# Reshaping an antibody against an Entotheonella DUF4258 protein

The target is a DUF4258 domain-containing protein from Entotheonella: MQWPDWWEWELEISPHVEKRMGDRDFTEIDLRTMLENADAYRTDVVEGRWLIETQHRRNRWHVIVEPDPVESLLVVITAYPVDR

The starting binder is an antibody Fv: VH: DVQLQESGPSLVKPSQTLSLTCSVTGDSVTSSLWSWIRKFPGNRLEYMGYVSRLGSTYYNPSLKSRISITRDTSKNQYYLDLNSVTTEDTATYYCANRPRGYWGQGTLVTVSA VL: DIVLTQSPATLSVTPGNSVSLSCRASQSVSSNLHWYQQKSHESPRLLIKAASKLMSGIPSRFSGSGSGTDFTLSINSVETEDFGMYFCQQFYLRPVTFGGGTKLEIK

Here is the predicted structure of the unmutated complex.
């Protein structure tokens, strides 16, 4: 899969995602694995954000990211399962 | 241009708290991710932690419970507090904006009785 | 923690010759590998971001390559101003870690 330039940028983890990892919903390595194994990406309904389609634990998952080109950071906004 | 400058004591006694300030000019302390990094004698670099744009903090587990990073947006500064120092904490301390590659000049802090 | 191993520890070179510095990661860091230069009594200077992106103001004789676990910093036609320490650094997973450095010195 060919990814945008921002795919390789350093991650900033949103407070929401930090809480999810602290609650052990997934780990940081799980998040990185979801991004690396992504099947597709498209624009999100929120301008400037992108929806990343992936899988985790045999379920479909979405990861919402927001690239910041000024700082060259990729902000991970949220991640959630789609089909259960 | 973004400029960072560390300030604080150059000598701290064991068991005391090391407190450093980073003054940022040319950018807002809320617009990026701001780090503390130290270099030990012998050229080993250690990433200590950061405060993010959104105010979240991250601390290297090796320093957990001893480290605090805070910021003051009105002064455009961010701070390092490292509790209960020992001679092993002797190092040059840098503040940094790593995503854009800006580092302060560094300040040597010696921990000695 | 992701361990970055730099080799060689010291590299002696005559100005005008070309060199390559190695950084190997203990696990994949994708392209989240960065290169810094630090000269005596100076702060580190970011040379290469994301394995291969040359930073503004850095001479074109510097280049980076690699992904995953094996990375290389290349300097074509070393100049006297290039001598100093070179560090690799990853921010793929926290904690951020650095390599032990390669000292580039005059032969």
């Amino acid at each position: 899969m060919q990814w945008p330039d921002w795919w390789e940028w350093e991650l900033e983890i949103s407070p929401h995602v930090e809480k999810r990892m602290g609650d052990r919903d997934f780990t940081e390595i799980d998040l990185r694995t979801m991004l690396e194994n992504a099947d597709a990406y498209r624009t999100d309904v929120v301008e400037g954000r992108w929806l990343i389609e992936t899988q985790h634990r045999r379920n479909r998952w979405h990861v919402i990211v927001e690239p910041d080109p000024v700082e060259s950071l990729l902000v991970v906004i949220t991640a959630y399962p789609v089909d259960r | 241009d973004v400029q960072l400058q560390e300030s604080g004591p150059s000598l701290v006694k064991p068991s005391q708290t090391l407190s450093l300030t980073c003054s940022v000019t040319g950018d807002s302390v809320t617009s990026s991710l701001w780090s503390w990094i130290r270099k030990f004698p012998g050229n080993r670099l250690e990433y200590m932690g950061y405060v993010s744009r959104l105010g979240s903090t991250y601390y290297n587990p090796s320093l957990k419970s001893r480290i605090s990073i805070t910021r003051d947006t009105s002064k455009n500064q961010y701070y390092l507090d490292l509790n209960s120092v020992t001679t092993e904490d002797t190092a040059t301390y840098y503040c940094a904006n790593r995503p854009r590659g800006y580092w302060g000049q560094g300040t040597l802090v010696t921990v000695s009785a | 923690d992701i361990v970055l191993t730099q080799s060689p520890a010291t590299l002696s070179v005559t100005p005008g010759n070309s060199v390559s510095l190695s950084c190997r990661a203990s696990q994949s860091v994708s392209s989240n590998l960065h290169w810094y230069q630090q000269k005596s009594h100076e702060s580190p200077r970011l040379l290469i971001k994301a394995a291969s992106k040359l930073m503004s103001g850095i001479p074109s004789r510097f280049s980076g390559s690699g992904s995953g676990t094996d990375f290389t910093l290349s300097i074509n036609s070393v100049e006297t101003e290039d001598f100093g320490m070179y560090f690799c650094q990853q921010f793929y997973l926290r904690p951020v870690t650095f390599g032990g450095g390669t000292k580039l010195e005059i032969k």

The site is an acidic surface spanning helices (E18, E28, R32, E36), strands (E12, D68, L73, V75) and loops (E10, E71). Antibody residues are marked HC or LC for heavy or light chain, and numbered sequentially along each. Unmarked residues belong to the target.

Every structure here is a model, and every gain, loss or tie in binding is computed rather than measured. Each variant is compared with the parent sequence, the best design up to that point.

## HC Y50T

HC Y50, in CDR-H2, only grazes E18. What happens when it shrinks to threonine?

The calculation strongly favors the swap, making this the parent sequence. HC T50 has no lasting target contact, but HC L33 now rests against E12 and L73, and LC Y92 against I29. Removing the ring may let the surfaces settle together.

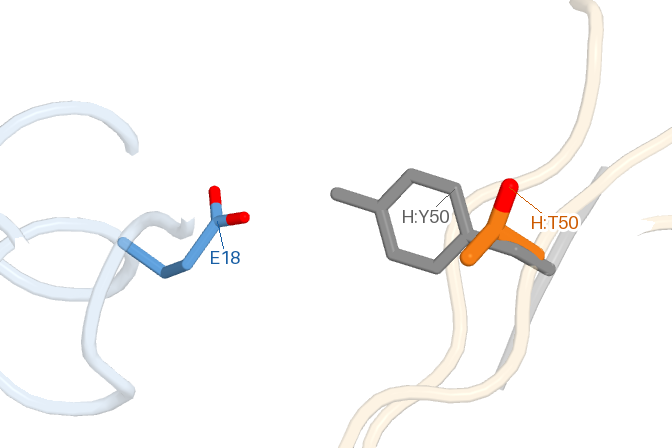
HC Y50T near E18, with the old side chain gray, the new one orange and target residues blue. These views use one predicted model apiece and draw its polar contacts as dashes; some don't hold up in repeat predictions, and the text doesn't count them.

## HC L54F, N97S and R100L

HC L54 leans on P15, HC N97 brushes E71, and HC R100 forms a salt bridge with E71. How do these three swaps add up?

The calculation sees little difference, so the parent sequence stays. HC F54 spreads across E12, S14, P15 and V75, while HC S97 and L100 hold no steady contacts. Extra packing may offset the lost bridge.

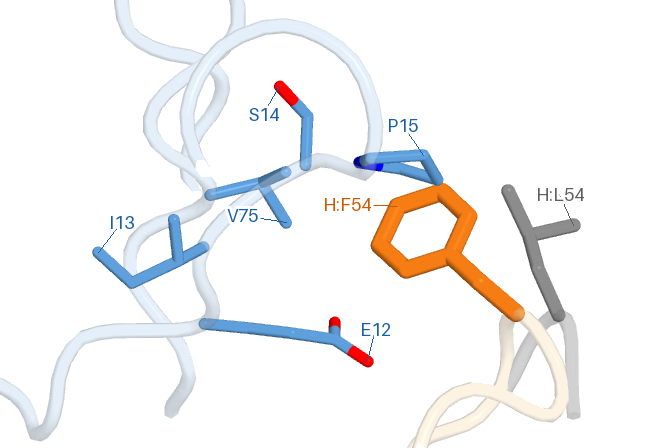
HC L54F beside E12, S14, P15 and V75.

## LC R94D

LC R94, in CDR-L3, bridges to E18 and E28 and makes a backbone hydrogen bond with E28. Can its charge be reversed?

This variant is heavily disfavored. LC D94 keeps none of those contacts, probably because aspartate is short and repelled by both glutamates.

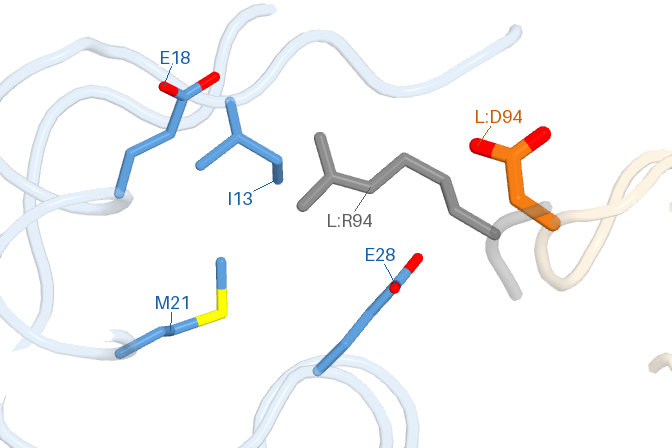
LC R94D near E18 and E28.

## HC S31P and LC N32R

HC S31 skims E71, while LC N32 lightly touches E8 and R32. What do proline and arginine bring?

The calculation favors the pair, and both enter the parent sequence. HC P31 makes no stable contact. LC R32 forms a salt bridge with E36 and a hydrogen bond to the W7 backbone, which plausibly outweigh its closeness to the target's positive R32.

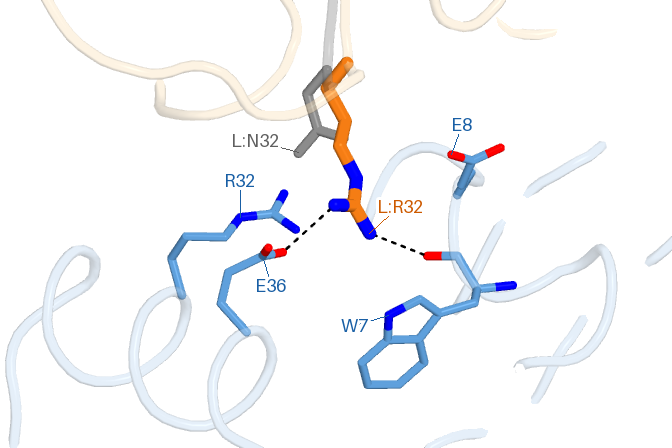
LC N32R among W7, E8, R32 and E36.

## LC S30N and Y92N

LC S30 just reaches E36. LC Y92 lies against R32 and E36, with a backbone hydrogen bond to R32. Could two asparagines serve here?

They are disfavored. LC N30 hydrogen-bonds to E36, and LC N92 keeps the backbone bond while adding another to R32. These bonds may be poor compensation for the ring's packing.

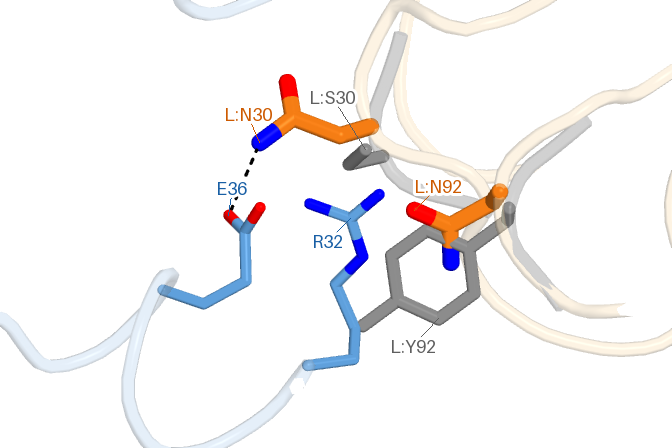
LC Y92N and S30N beside R32 and E36.

## HC P31S

HC P31, in CDR-H1, has no regular partner on the target. Does restoring serine matter?

The calculation is essentially indifferent, and proline stays. HC S31 brushes E71 again, and HC S32 regains its packing there. The earlier gain therefore seems to come from LC N32R.

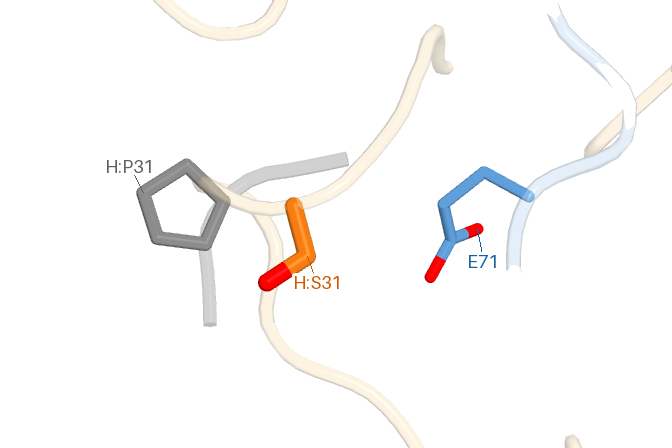
HC P31S near E71.

## HC S32K, HC P99V and LC R94Y

HC S32 hydrogen-bonds to E71, HC P99 nestles against E10, S72 and L73, and LC R94 holds E18 and E28. What if all three change?

The combination is strongly disfavored, and the model cannot place the antibody reliably. Losing the LC R94 bridges is a plausible cause, but no single swap can be blamed.

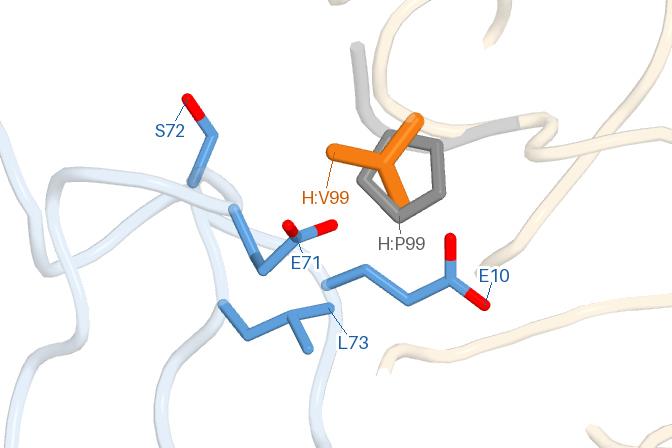
HC P99V with E10, E71, S72 and L73.

## HC L54F and P99K

HC L54 covers S14 and P15 and makes a backbone hydrogen bond with E12. HC P99 sits against E10, S72 and L73. Do phenylalanine and lysine fit?

The calculation disfavors them by a wide margin. The antibody shifts, leaving HC K99 against only S72 and HC F54 grazing D68. Even on an acidic target, lysine may be a poor substitute for compact proline beside a leucine.

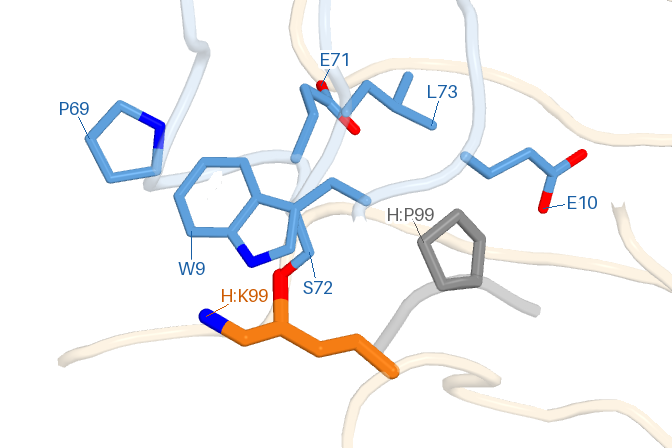
HC P99K near E10, S72 and L73.

## HC L54F, HC S56P and LC Y92G

HC L54 contacts E12, S14 and P15, HC S56 skims I13 through P15 and E18, and LC Y92 covers R32 and E36. How does this trio fare?

It is disfavored. HC F54 meets E12, P15 and V75, and HC P56 meets P15 and E18, but LC G92 retains only its backbone bond. Again, the missing tyrosine ring is a likely cost.

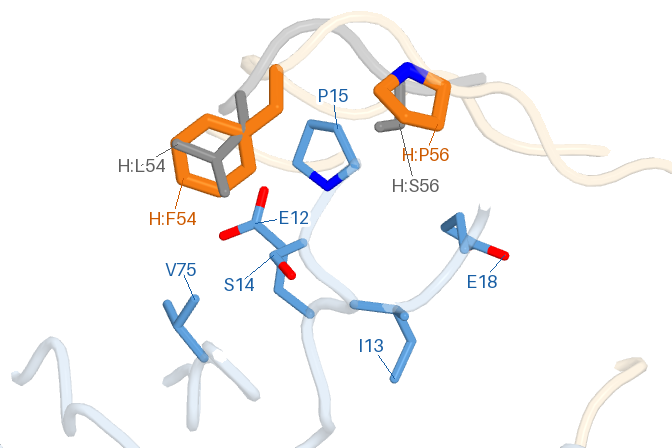
HC L54F and S56P near E12, P15, E18 and V75.

## LC Y92V and V96Y

LC Y92 rests on R32 and E36, whereas LC V96 hardly reaches E10. Can tyrosine and valine trade places?

The exchange is sharply disfavored. LC Y96 presses on E10 and hydrogen-bonds to R32, but LC V92 keeps only the backbone bond. The new ring apparently cannot replace the old one, and may itself be a poor fit.

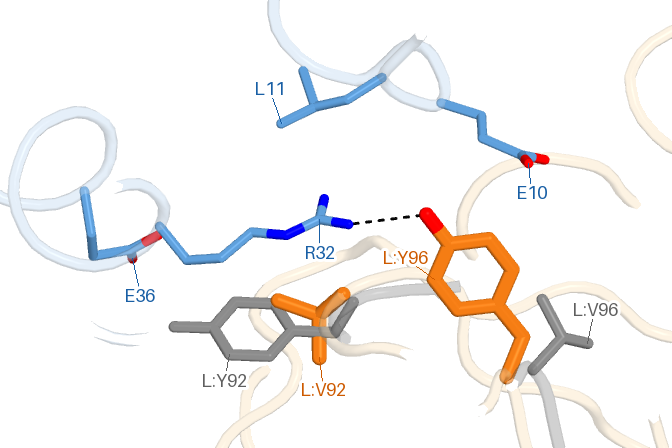
LC Y92V and V96Y around E10, R32 and E36.

## LC R32S

LC R32, in CDR-L1, engages E36 and the W7 backbone while sitting near the target's R32. What would a small, neutral residue do?

Serine is disfavored by the calculation. It relieves the like-charge pairing but loses both bonds, and LC S31 lets go of E8. Arginine's reach and charge seem worth the repulsion.

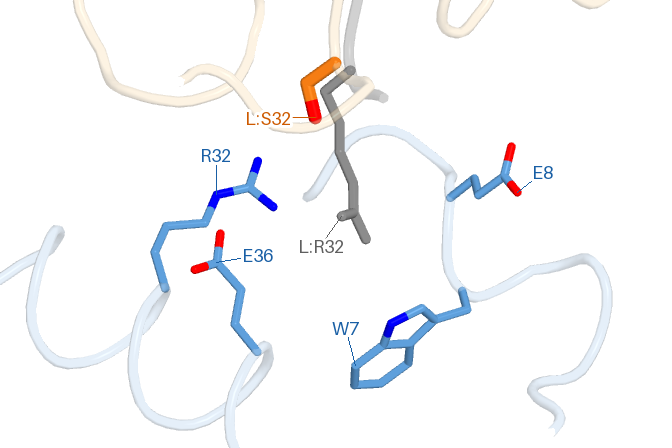
LC R32S with W7, E8, R32 and E36.

## HC P31S, L54F and R98L

HC P31 has no steady contact, HC L54 touches E12, S14 and P15, and HC R98 forms a salt bridge with E10. What comes of swapping these together?

This variant is favored and becomes the parent sequence. HC F54 lies across E12, P15 and V75, HC S31 brushes D68 and E71, and HC L98 only grazes E10. Broader aromatic packing may help, and the E10 bridge looks dispensable, but neither HC L54F nor R98L is tested alone.

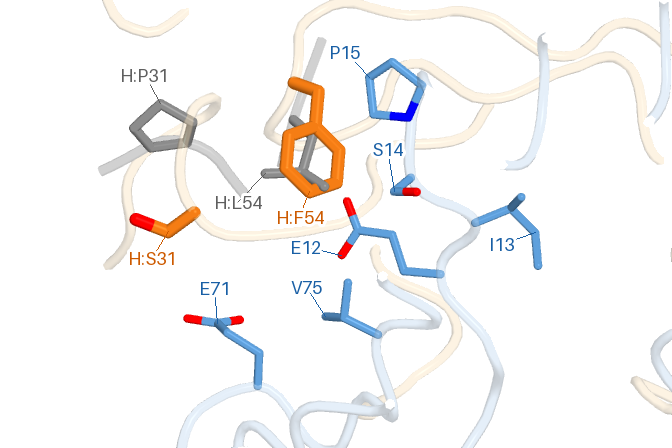
HC L54F and P31S with E12, P15, V75 and E71.

## HC S31P, HC R53F and LC F91Y

HC S31 lightly contacts D68 and E71, HC R53 bridges to E12 and D68, and LC F91 leans on E10. How does the site respond to these swaps?

The calculation strongly disfavors them. HC P31 loses contact, LC Y91 adds a hydrogen bond to the E8 backbone, and HC F53 lies against E12, L73 and V75. The likeliest cost is losing both HC R53 salt bridges, though that swap is not isolated.

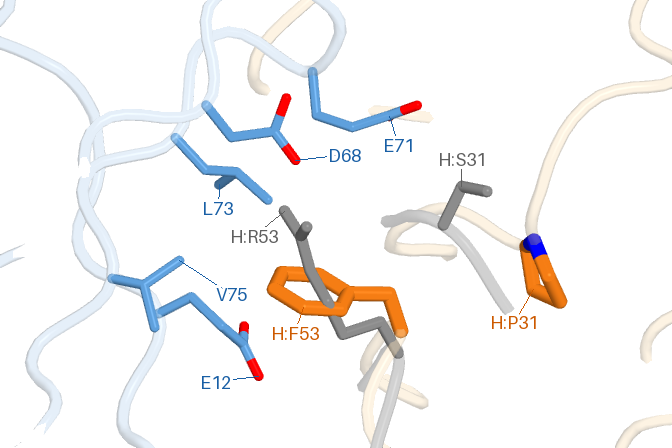
HC R53F and S31P near E12, D68, E71, L73 and V75.

## HC S32G and R100K

HC S32 hydrogen-bonds to E71, while HC R100 bridges to E71 and bonds to the V70 backbone. Will glycine and lysine do the same work?

The calculation rates them about even, leaving the parent sequence unchanged. HC K100 reproduces the arginine's contacts. HC G32 loses its hydrogen bond, but HC S31 picks one up with E71, perhaps compensating.

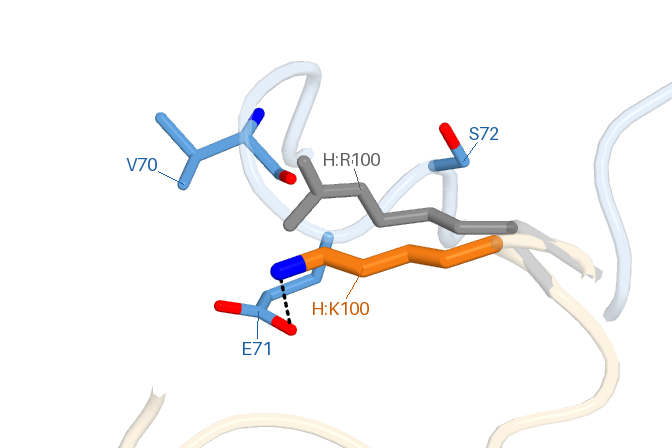
HC R100K beside V70, E71 and S72.

## LC L93I and R94I

LC L93 rests against E28, I29 and R32, next to the LC R94 bridges with E18 and E28. What about isoleucine at both positions?

The pair is heavily disfavored. LC I93 loses R32, and LC I94 keeps only the backbone bond to E28. As with aspartate and tyrosine, the missing positive charge probably matters.

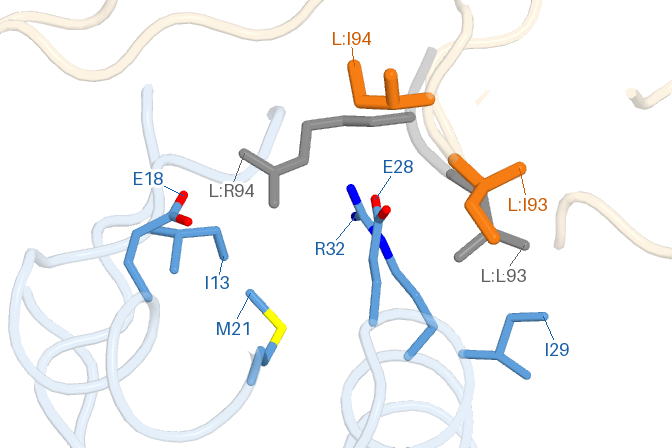
LC L93I and R94I among E18, E28, I29 and R32.

## What this target wants

The best design carries HC Y50T, L54F and R98L plus LC N32R: VH: DVQLQESGPSLVKPSQTLSLTCSVTGDSVTSSLWSWIRKFPGNRLEYMGTVSRFGSTYYNPSLKSRISITRDTSKNQYYLDLNSVTTEDTATYYCANLPRGYWGQGTLVTVSA VL: DIVLTQSPATLSVTPGNSVSLSCRASQSVSSRLHWYQQKSHESPRLLIKAASKLMSGIPSRFSGSGSGTDFTLSINSVETEDFGMYFCQQFYLRPVTFGGGTKLEIK

The calculation strongly favors it over the start and models its interface confidently.

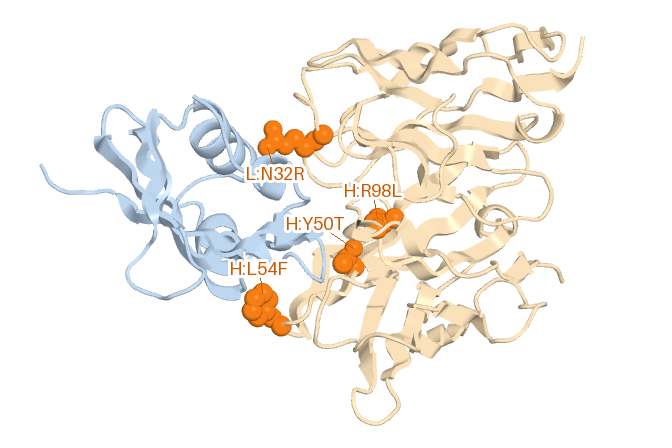
The final complex, with the target pale blue, the binder pale orange and side chains that differ from the start as orange spheres.

The predictions favor long, positive side chains at particular acidic spots: LC R94 between E18 and E28, LC R32 at E36, and probably HC R53 between E12 and D68. Arginine or lysine can serve at HC 100, facing E71, while the HC 98 bridge to E10 appears optional.

Around these charges, they favor close packing: LC Y92 over R32 and E36, LC L93 against I29, HC F54 by P15 and V75, and HC L33 and P99 against L73. Threonine suits HC 50 far better than tyrosine, and HC 31 accepts serine or proline.

They argue against acidic or neutral replacements for LC R94. Shrinking LC Y92 and replacing HC P99 also look unwise, although those swaps only ever appear alongside others.